The binder, a nanobody, covers a mostly helical face of a Microbacteriaceae toxin from the death-on-curing family of type II toxin-antitoxin systems. This surface combines an acidic patch, exposed hydrophobic side chains and an adjoining loop.

Target: MIYHDVDDLLLLASVALGGDAAVRELGLLESAIARPQASYAGEELYPTVPLKAAALMHSIAKNRALVDGNKRLALSALLTFLWMNGFQLTMSNDEAYVFTKQVASGVLDDAEAIAGVMEANIRSRR

Starting design: QVQLVESGGGLVQAGGSLRLSCAASGRIGSNYAMGWFRQAPGKERDIVAAIRWSGSFTYYADSVKGRFTISRDNAKNTVYLQMNSLKPEDTAVYYCNAFNISRRYTKIHQSWGQGTQVTVSS

Here is the predicted structure of the unmutated complex.
């Protein structure tokens, strides 16, 4: 399992936003990258790749660590996390945009709901 | 101050392959990333792929995923872009880019290469 660190998210912000990414609160990025590995009583809260990716995306979209571009960062982090761990999202760009807005607005507001949409739209890269 | 020199561009038929190289002069720190951008005539410069100088992180634009592979050789201070299954839409000037990923600053310092032309004929 390959996880993002804060520098991965800063890189994504740079490339996804097309230049200078303005970080409002760095600690919120640190909080987001910790979430996929969260545990309780020795059990992972997000034990599958879709759930881990969903938890990551949810935290980035809701924490708003950047001045601008948090939705784009959230989607980019999701796509890159899936890719690095052997998966690809099969949504069109338009579908991914709508999906990202649903996460950011709270229409999809927990990791299980987000992962459910992803699982219908994901495939192995093998 | 990093100077970047691209090479490996050229003319290739659709379906063909090219390997771009970008040699960096000077020290690249562990908090740096390198990447490739491209600019077609009349278009804005777009990200193609990026790689961190340390660790295992890579990024690919959706239009090149599965066809292009970015890699690095730290001993040679070089990053590569292997471009397979090339399409006419990949025709552009490809620029190498190096940038500092700083946790203490919002602005990212960047260096650019001169560009190398890639032309894909049908």
């Amino acid at each position: 399992m390959i996880y993002h660190d804060v520098d991965d998210l800063l890189l994504l912000a740079s490339v996804a936003l097309g230049g200078d990414a303005a970080v409002r609160e760095l600690g919120l990025l640190e909080s987001a990258i910790a979430r996929p590995q969260a545990s309780y009583a020795g059990e992972e809260l997000y034990p599958t790749v879709p759930l881990k990716a969903a938890a990551l995306m949810h935290s980035i979209a809701k924490n708003r660590a950047l001045v601008d571009g948090n939705k784009r960062l959230a989607l980019s982090a999701l796509l890159t996390f899936l890719w690095m761990n052997g998966f690809q999202l099969t949504m069109s760009n338009d579908e991914a945009y709508v999906f990202t807005k649903q996460v950011a607005s709270g229409v999809l507001d927990d990791a299980e709901a987000i992962a459910g949409v992803m699982e219908a739209n994901i495939r192995s890269r093998r | 101050q990093v100077q970047l020199v691209e090479s490996g561009g050229g003319l290739v038929q659709a379906g063909g392959s090219l390997r771009l190289s970008c040699a960096a002069s000077g020290r690249i720190g562990s908090n740096y990333a390198m990447g490739w951008f491209r600019q077609a005539p009349g278009k804005e410069r777009d990200i193609v792929a990026a790689i961190r100088w340390s660790g295992s992180f890579t990024y690919y634009a959706d239009s090149v995923k599965g066809r292009f592979t970015i890699s690095r050789d730290n001993a040679k201070n070089t990053v590569y872009l292997q471009m397979n299954s090339l399409k006419p839409e990949d025709t552009a000037v490809y620029y190498c880019n190096a940038f500092n990923i700083s946790r203490r600053y919002t602005k990212i310092h960047q260096s650019w290469g001169q560009g190398t032309q890639v032309t894909v004929s049908s």

All structures and binding changes here are computational predictions, with nothing measured. Numbering is sequential along each chain. Every substitution is in the binder and is judged against the working design, the best so far.

## Trial 1

In CDR3, I101 rests against target D7 and L10. Is I101L neutral for binding?

Prediction: No, it is beneficial, and the working design adopts it. Leucine touches target L10 and L11, so its different branching may suit this hydrophobic pair. Binder A50 also reaches target L11, and binder T106 gains a backbone hydrogen bond with target V23.

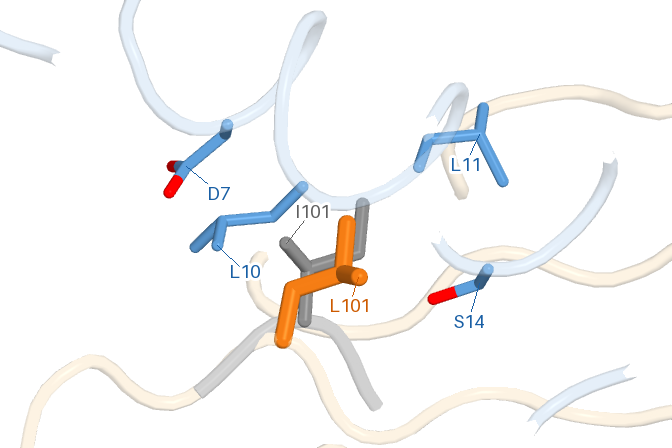
I101L near target D7, L10, L11 and S14, with the old side chain gray, the new orange and target residues blue, as in all close-ups. Here and below, any dashes link polar atoms that lie close in one sampled model; some don't hold up in repeat predictions, and the text doesn't count them.

## Trial 2

S54 in CDR2 has no lasting target contact, while T106 in CDR3 bonds backbone to backbone with target V23. Which way does predicted affinity move with S54V and T106V?

Prediction: Upward, and both are kept. The pose shifts: V106 lies against target L10 and S14 and bonds to the A21 backbone, while binder R104 takes over the bond to target V23. V54 stays out of contact. Nonpolar packing at 106 is a plausible cause, but neither substitution is tested alone.

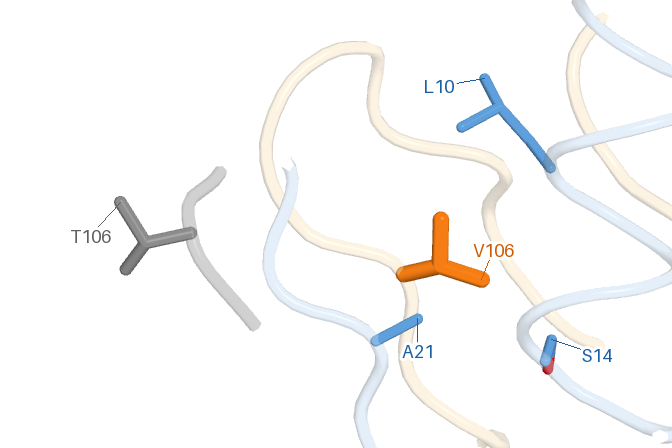
T106V near target L10, S14 and A21, with the old binder superimposed on the new pose.

## Trial 3

N100 in CDR3 makes no regular contact with the target. Does N100D disrupt association?

Prediction: No, association is essentially unaffected, and N100 stays. Aspartate finds no partner either, which probably explains why its charge is tolerated.

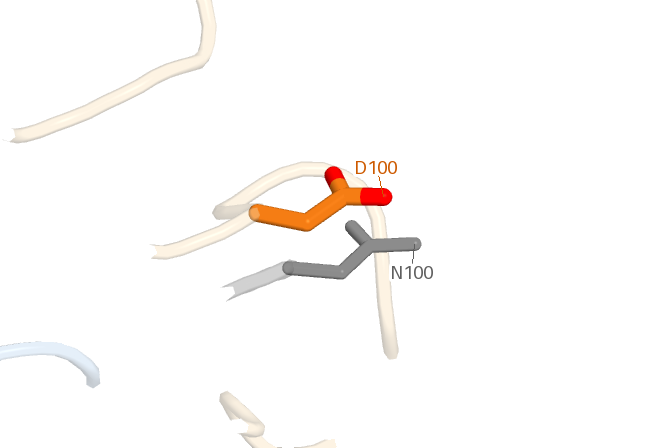
N100D, with no target residue close enough to draw.

## Trial 4

In CDR3, R104 shares a backbone hydrogen bond with target V23, and K107 leans on target D20. Do R104Y and K107D compromise recognition?

Prediction: Yes, severely, and both are discarded. No reliable pose emerges, so the new contacts are unknown. Losing two positive charges and placing an acid near target D20 may be unfavorable, but the two effects cannot be separated.

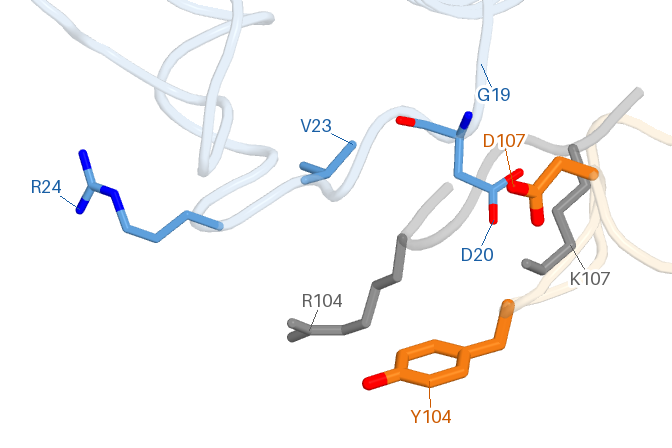
R104Y and K107D superimposed on the earlier pose, near target G19, D20, V23 and R24.

## Trial 5

I108 in CDR3 only grazes target S14. Would you expect I108M to help engage the target?

Prediction: No, engagement seems unchanged, and I108 remains. Methionine reaches target G19 and forms a backbone hydrogen bond with D20. Binder Y105 gains contacts with target D20 and A21 while binder K107 loses its contact with D20, so gains and losses may cancel.

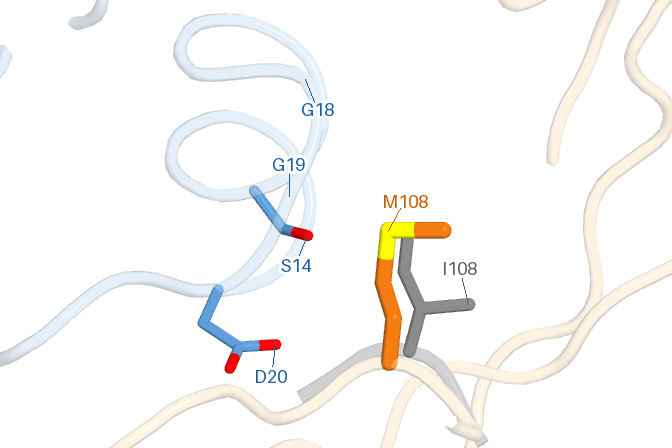
I108M near target S14, G18, G19 and D20.

## Trial 6

R52 in CDR2 forms salt bridges with target D5, D7 and D8. Does R52G hurt or help binding?

Prediction: It hurts, so R52 is retained. Glycine merely brushes target L11. The likely cost is the loss of a positive side chain facing three clustered acids.

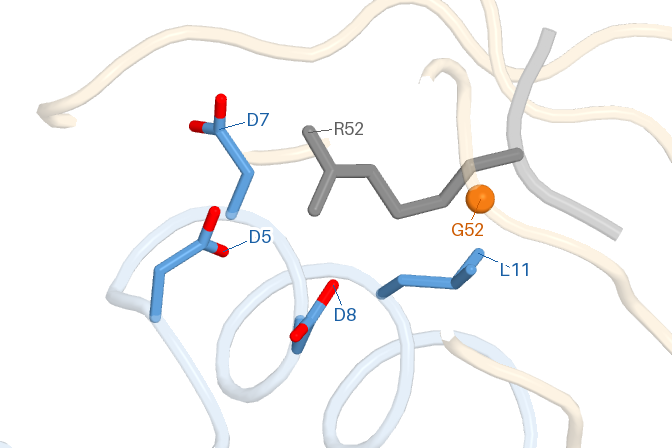
R52G near target D5, D7, D8 and L11.

## Trial 7

Q110 in CDR3 has no persistent target contact. Is Q110K a neutral change?

Prediction: No, it improves binding and joins the working design. Lysine makes no lasting contact either, though binder I108 now touches target G19. Long-range attraction to the acidic surface is possible, but the contacts offer no clear explanation.

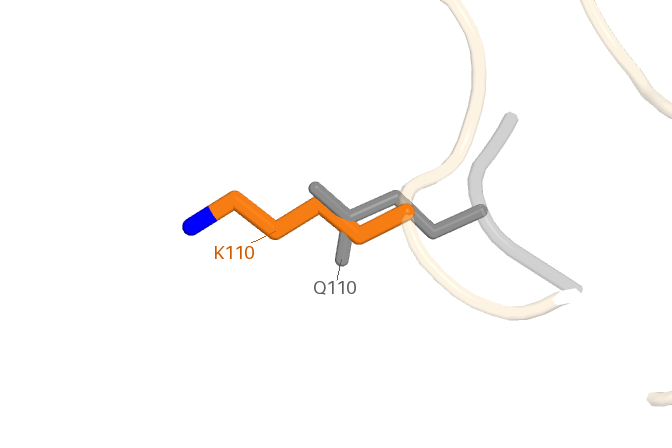
Q110K, with no target residue close enough to draw.

## Trial 8

F57 in CDR2 nestles among target H4, D8, L11, L12, T80 and M84. In which direction does F57N move the computed affinity?

Prediction: Sharply downward, so F57 stays. Asparagine hydrogen-bonds to target D8 and still touches M84, but loses the rest. A small polar group apparently cannot replace a ring filling this largely hydrophobic site.

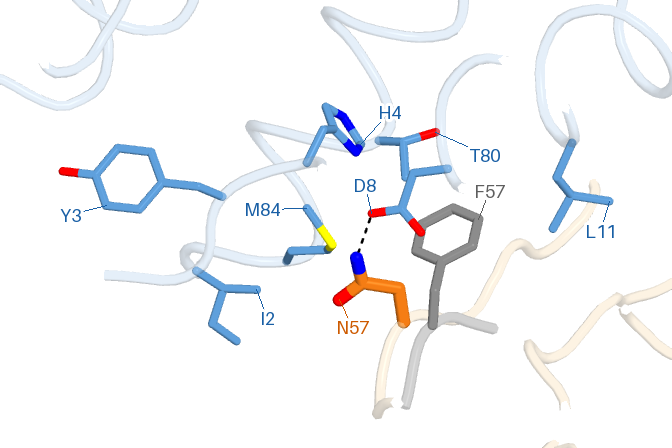
F57N near target H4, D8, L11, T80 and M84.

## Trial 9

F99 in CDR3 lies against target L11 and S14. Does F99G disrupt association?

Prediction: Yes, badly, and it is dropped. Glycine holds no target contact, and binder K107 comes away from target D20. Removing the ring probably uncovers hydrophobic surface and may also loosen CDR3.

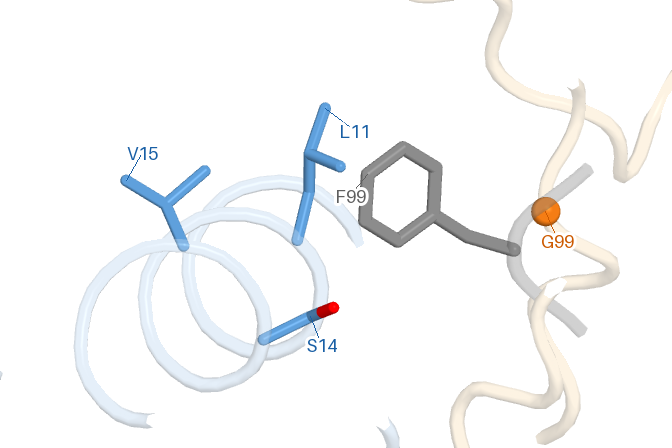
F99G near target L11, S14 and V15.

## Trial 10

Binder R52 pairs with target D5, D7 and D8. Does R52Y compromise recognition?

Prediction: Yes, greatly, and arginine stays. The pose is too uncertain to assign contacts. Tyrosine cannot form salt bridges, and since it fares worse than glycine, its bulk may be an added burden.

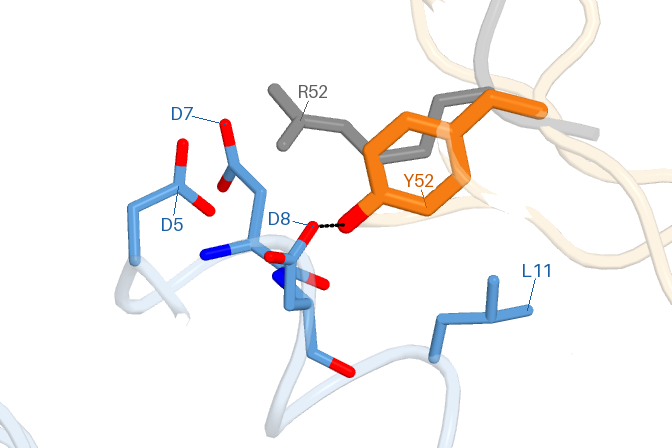
R52Y near target D5, D7, D8 and L11.

## Trial 11

Binder R52 bridges the three target aspartates, while binder I108 touches target G19 and has a backbone hydrogen bond with D20. Should R52K with I108P help engagement?

Prediction: No, it seems about the same, and neither is adopted. Lysine keeps salt bridges to target D5 and D8, while proline gives up the loop contacts and just skims S14. Binder S56, Y59 and Y60 gain contacts with target I2, A16 and W83 respectively, perhaps offsetting the losses.

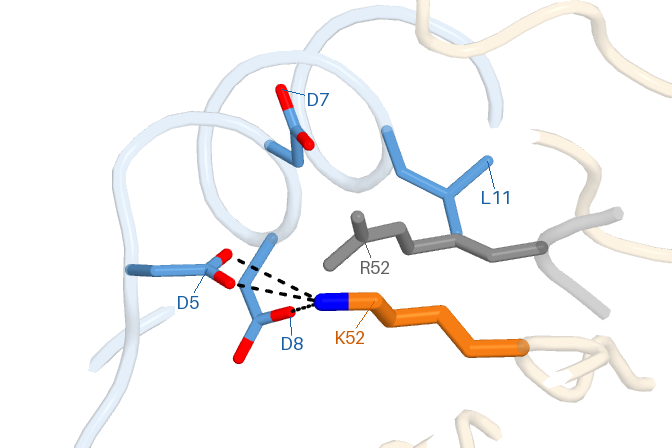
R52K from the double substitution, near target D5, D7, D8 and L11.

## Trial 12

Binder R52 again starts with salt bridges to target D5, D7 and D8. Does R52K alone hurt or help binding?

Prediction: Neither, and the working design keeps arginine. Lysine pairs with target D5 and D8 and still rests against D7. Positive charge seems to matter more here than arginine's particular shape.

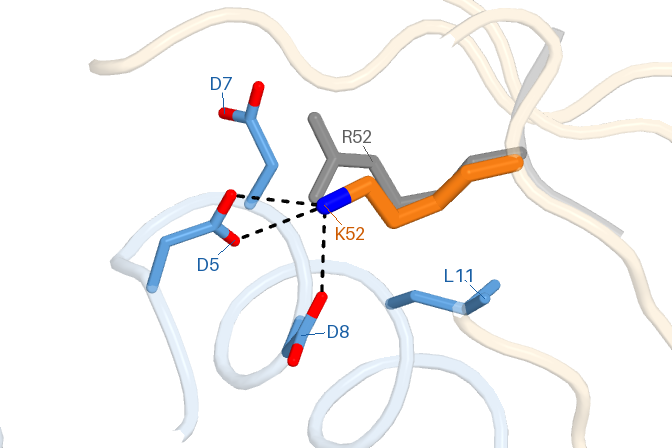
R52K alone, near target D5, D7, D8 and L11.

## Trial 13

In CDR3, L101 touches target L10 and L11, and Y105 touches target A22. Are L101P and Y105L together neutral?

Prediction: No, they are detrimental and are set aside. Proline loses contact, L105 scarcely reaches target A21, and binder R104 loses its backbone bond to target V23. Proline may distort CDR3, but losing the tyrosine ring could also be responsible.

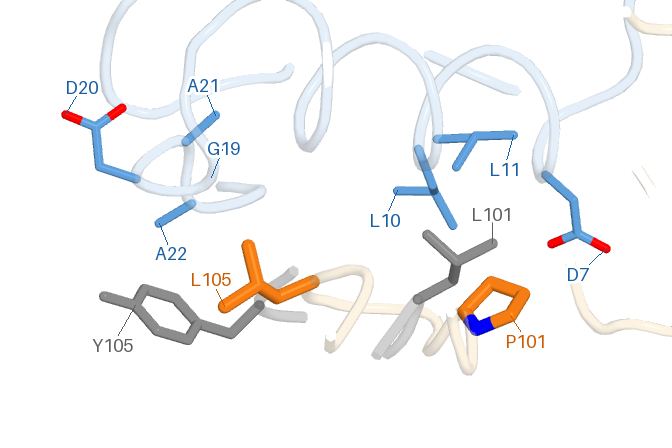
L101P and Y105L near target L10, L11, A21 and A22.

## Trial 14

Binder V106 sits against target L10 and S14 and bonds to the A21 backbone. Where does modelled affinity go with V106M?

Prediction: Downward, so valine remains. Methionine keeps those contacts and adds target L11, but binder L101 loses target L10 and binder R103 loses target L26. The longer side chain seems to crowd its neighbors.

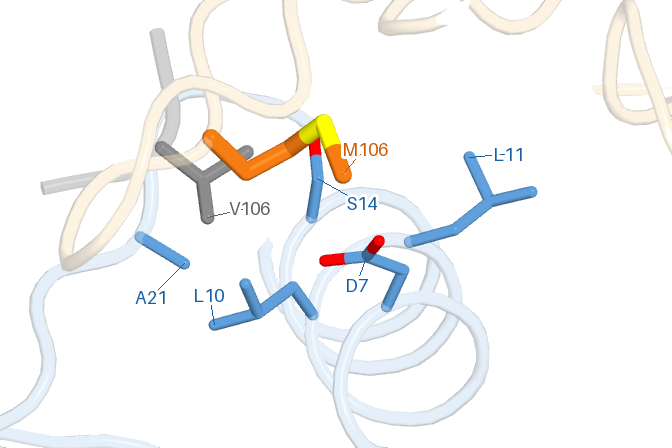
V106M near target L10, L11, S14 and A21.

## Trial 15

A50 in CDR2 touches target L11. Does A50L disrupt association?

Prediction: Yes, association weakens, and alanine is kept. Leucine still meets target L11, but binder F57, F99 and L101 lose target M84, S14 and L10 respectively. Despite some gains elsewhere, the extra bulk probably unsettles a snug fit.

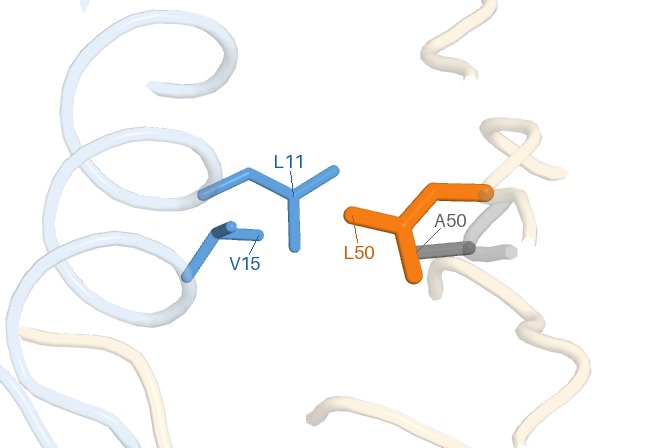
A50L near target L11 and V15.

## Trial 16

Binder R52 faces target D5, D7 and D8 with its positive charge. Does R52L compromise recognition?

Prediction: Yes, heavily, and it is not carried forward. The pose shifts, and leucine settles against target L11 without any salt bridge. As with tyrosine, uncharged bulk appears less suitable here than no side chain at all.

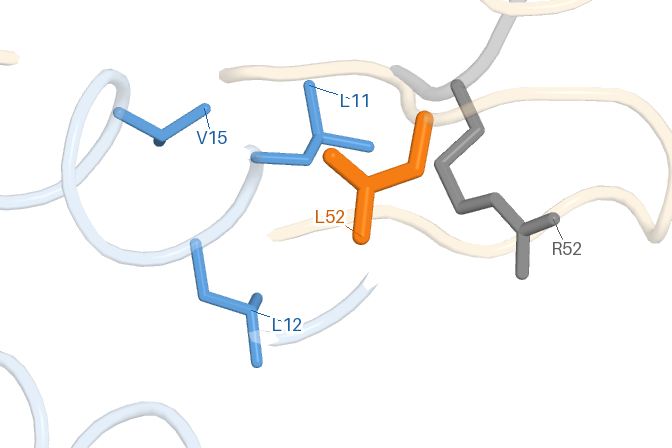
R52L near target L11, L12 and V15, with the old binder superimposed on the new pose.

## Trial 17

Binder L101 rests on target L10 and L11. Would you expect L101N to help engagement?

Prediction: No, it changes little, and leucine stays. Asparagine hydrogen-bonds to target D7, and binder Y32 gains hydrogen bonds to the backbone of target D7 and L11. These polar contacts may compensate for the lost hydrophobic packing.

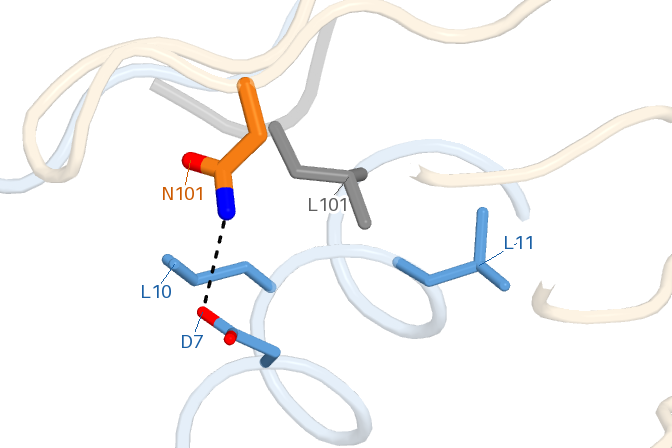
L101N near target D7, L10 and L11.

## Trial 18

S102 in CDR3 makes only a glancing contact with target L10. Does S102D hurt or help binding?

Prediction: It helps, and enters the working design. Aspartate is just as peripheral, but binder L101 gains target D7 and binder Y105 hydrogen-bonds to target D20. The effect may be indirect, through the shape of CDR3.

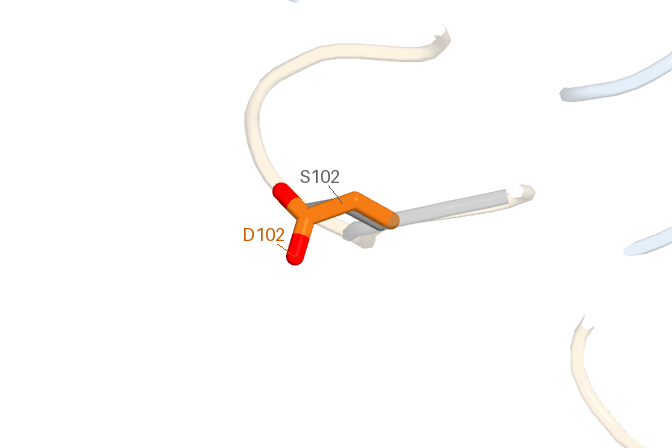
S102D, with no target residue close enough to draw.

## What the target wants

The best design carries S54V, I101L, S102D, T106V and Q110K. It has a confidently modelled interface and is predicted to bind far better than the starting design.

Final design: QVQLVESGGGLVQAGGSLRLSCAASGRIGSNYAMGWFRQAPGKERDIVAAIRWVGSFTYYADSVKGRFTISRDNAKNTVYLQMNSLKPEDTAVYYCNAFNLDRRYVKIHKSWGQGTQVTVSS

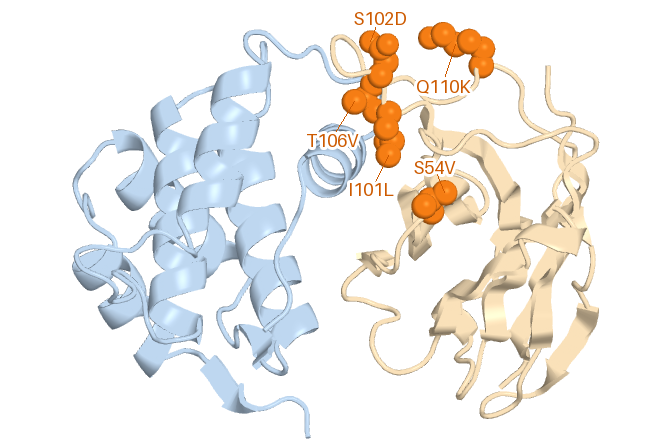
The final complex, with the target pale blue, the binder pale orange and side chains that differ from the start as orange spheres.

The predictions favor a positive side chain, arginine or lysine, at binder position 52, facing target D5, D7 and D8. They favor phenylalanine at binder positions 57 and 99, covering the hydrophobic surface around target L11. Nearby, fit matters more than size: alanine suits 50, valine suits 106, and 101 accepts leucine or a hydrogen-bonding asparagine.

Binder residues 104 to 108 follow the target loop from G19 to V23, partly through backbone hydrogen bonds, with some latitude at 108. Aspartate at 102 and lysine at 110 are favored despite little or no direct contact.

The predictions argue against uncharged residues at 52, removing the ring at 57 or 99, and enlarging 50 or 106. They also disfavor the pairs R104Y with K107D and L101P with Y105L, though which member of each matters remains unresolved.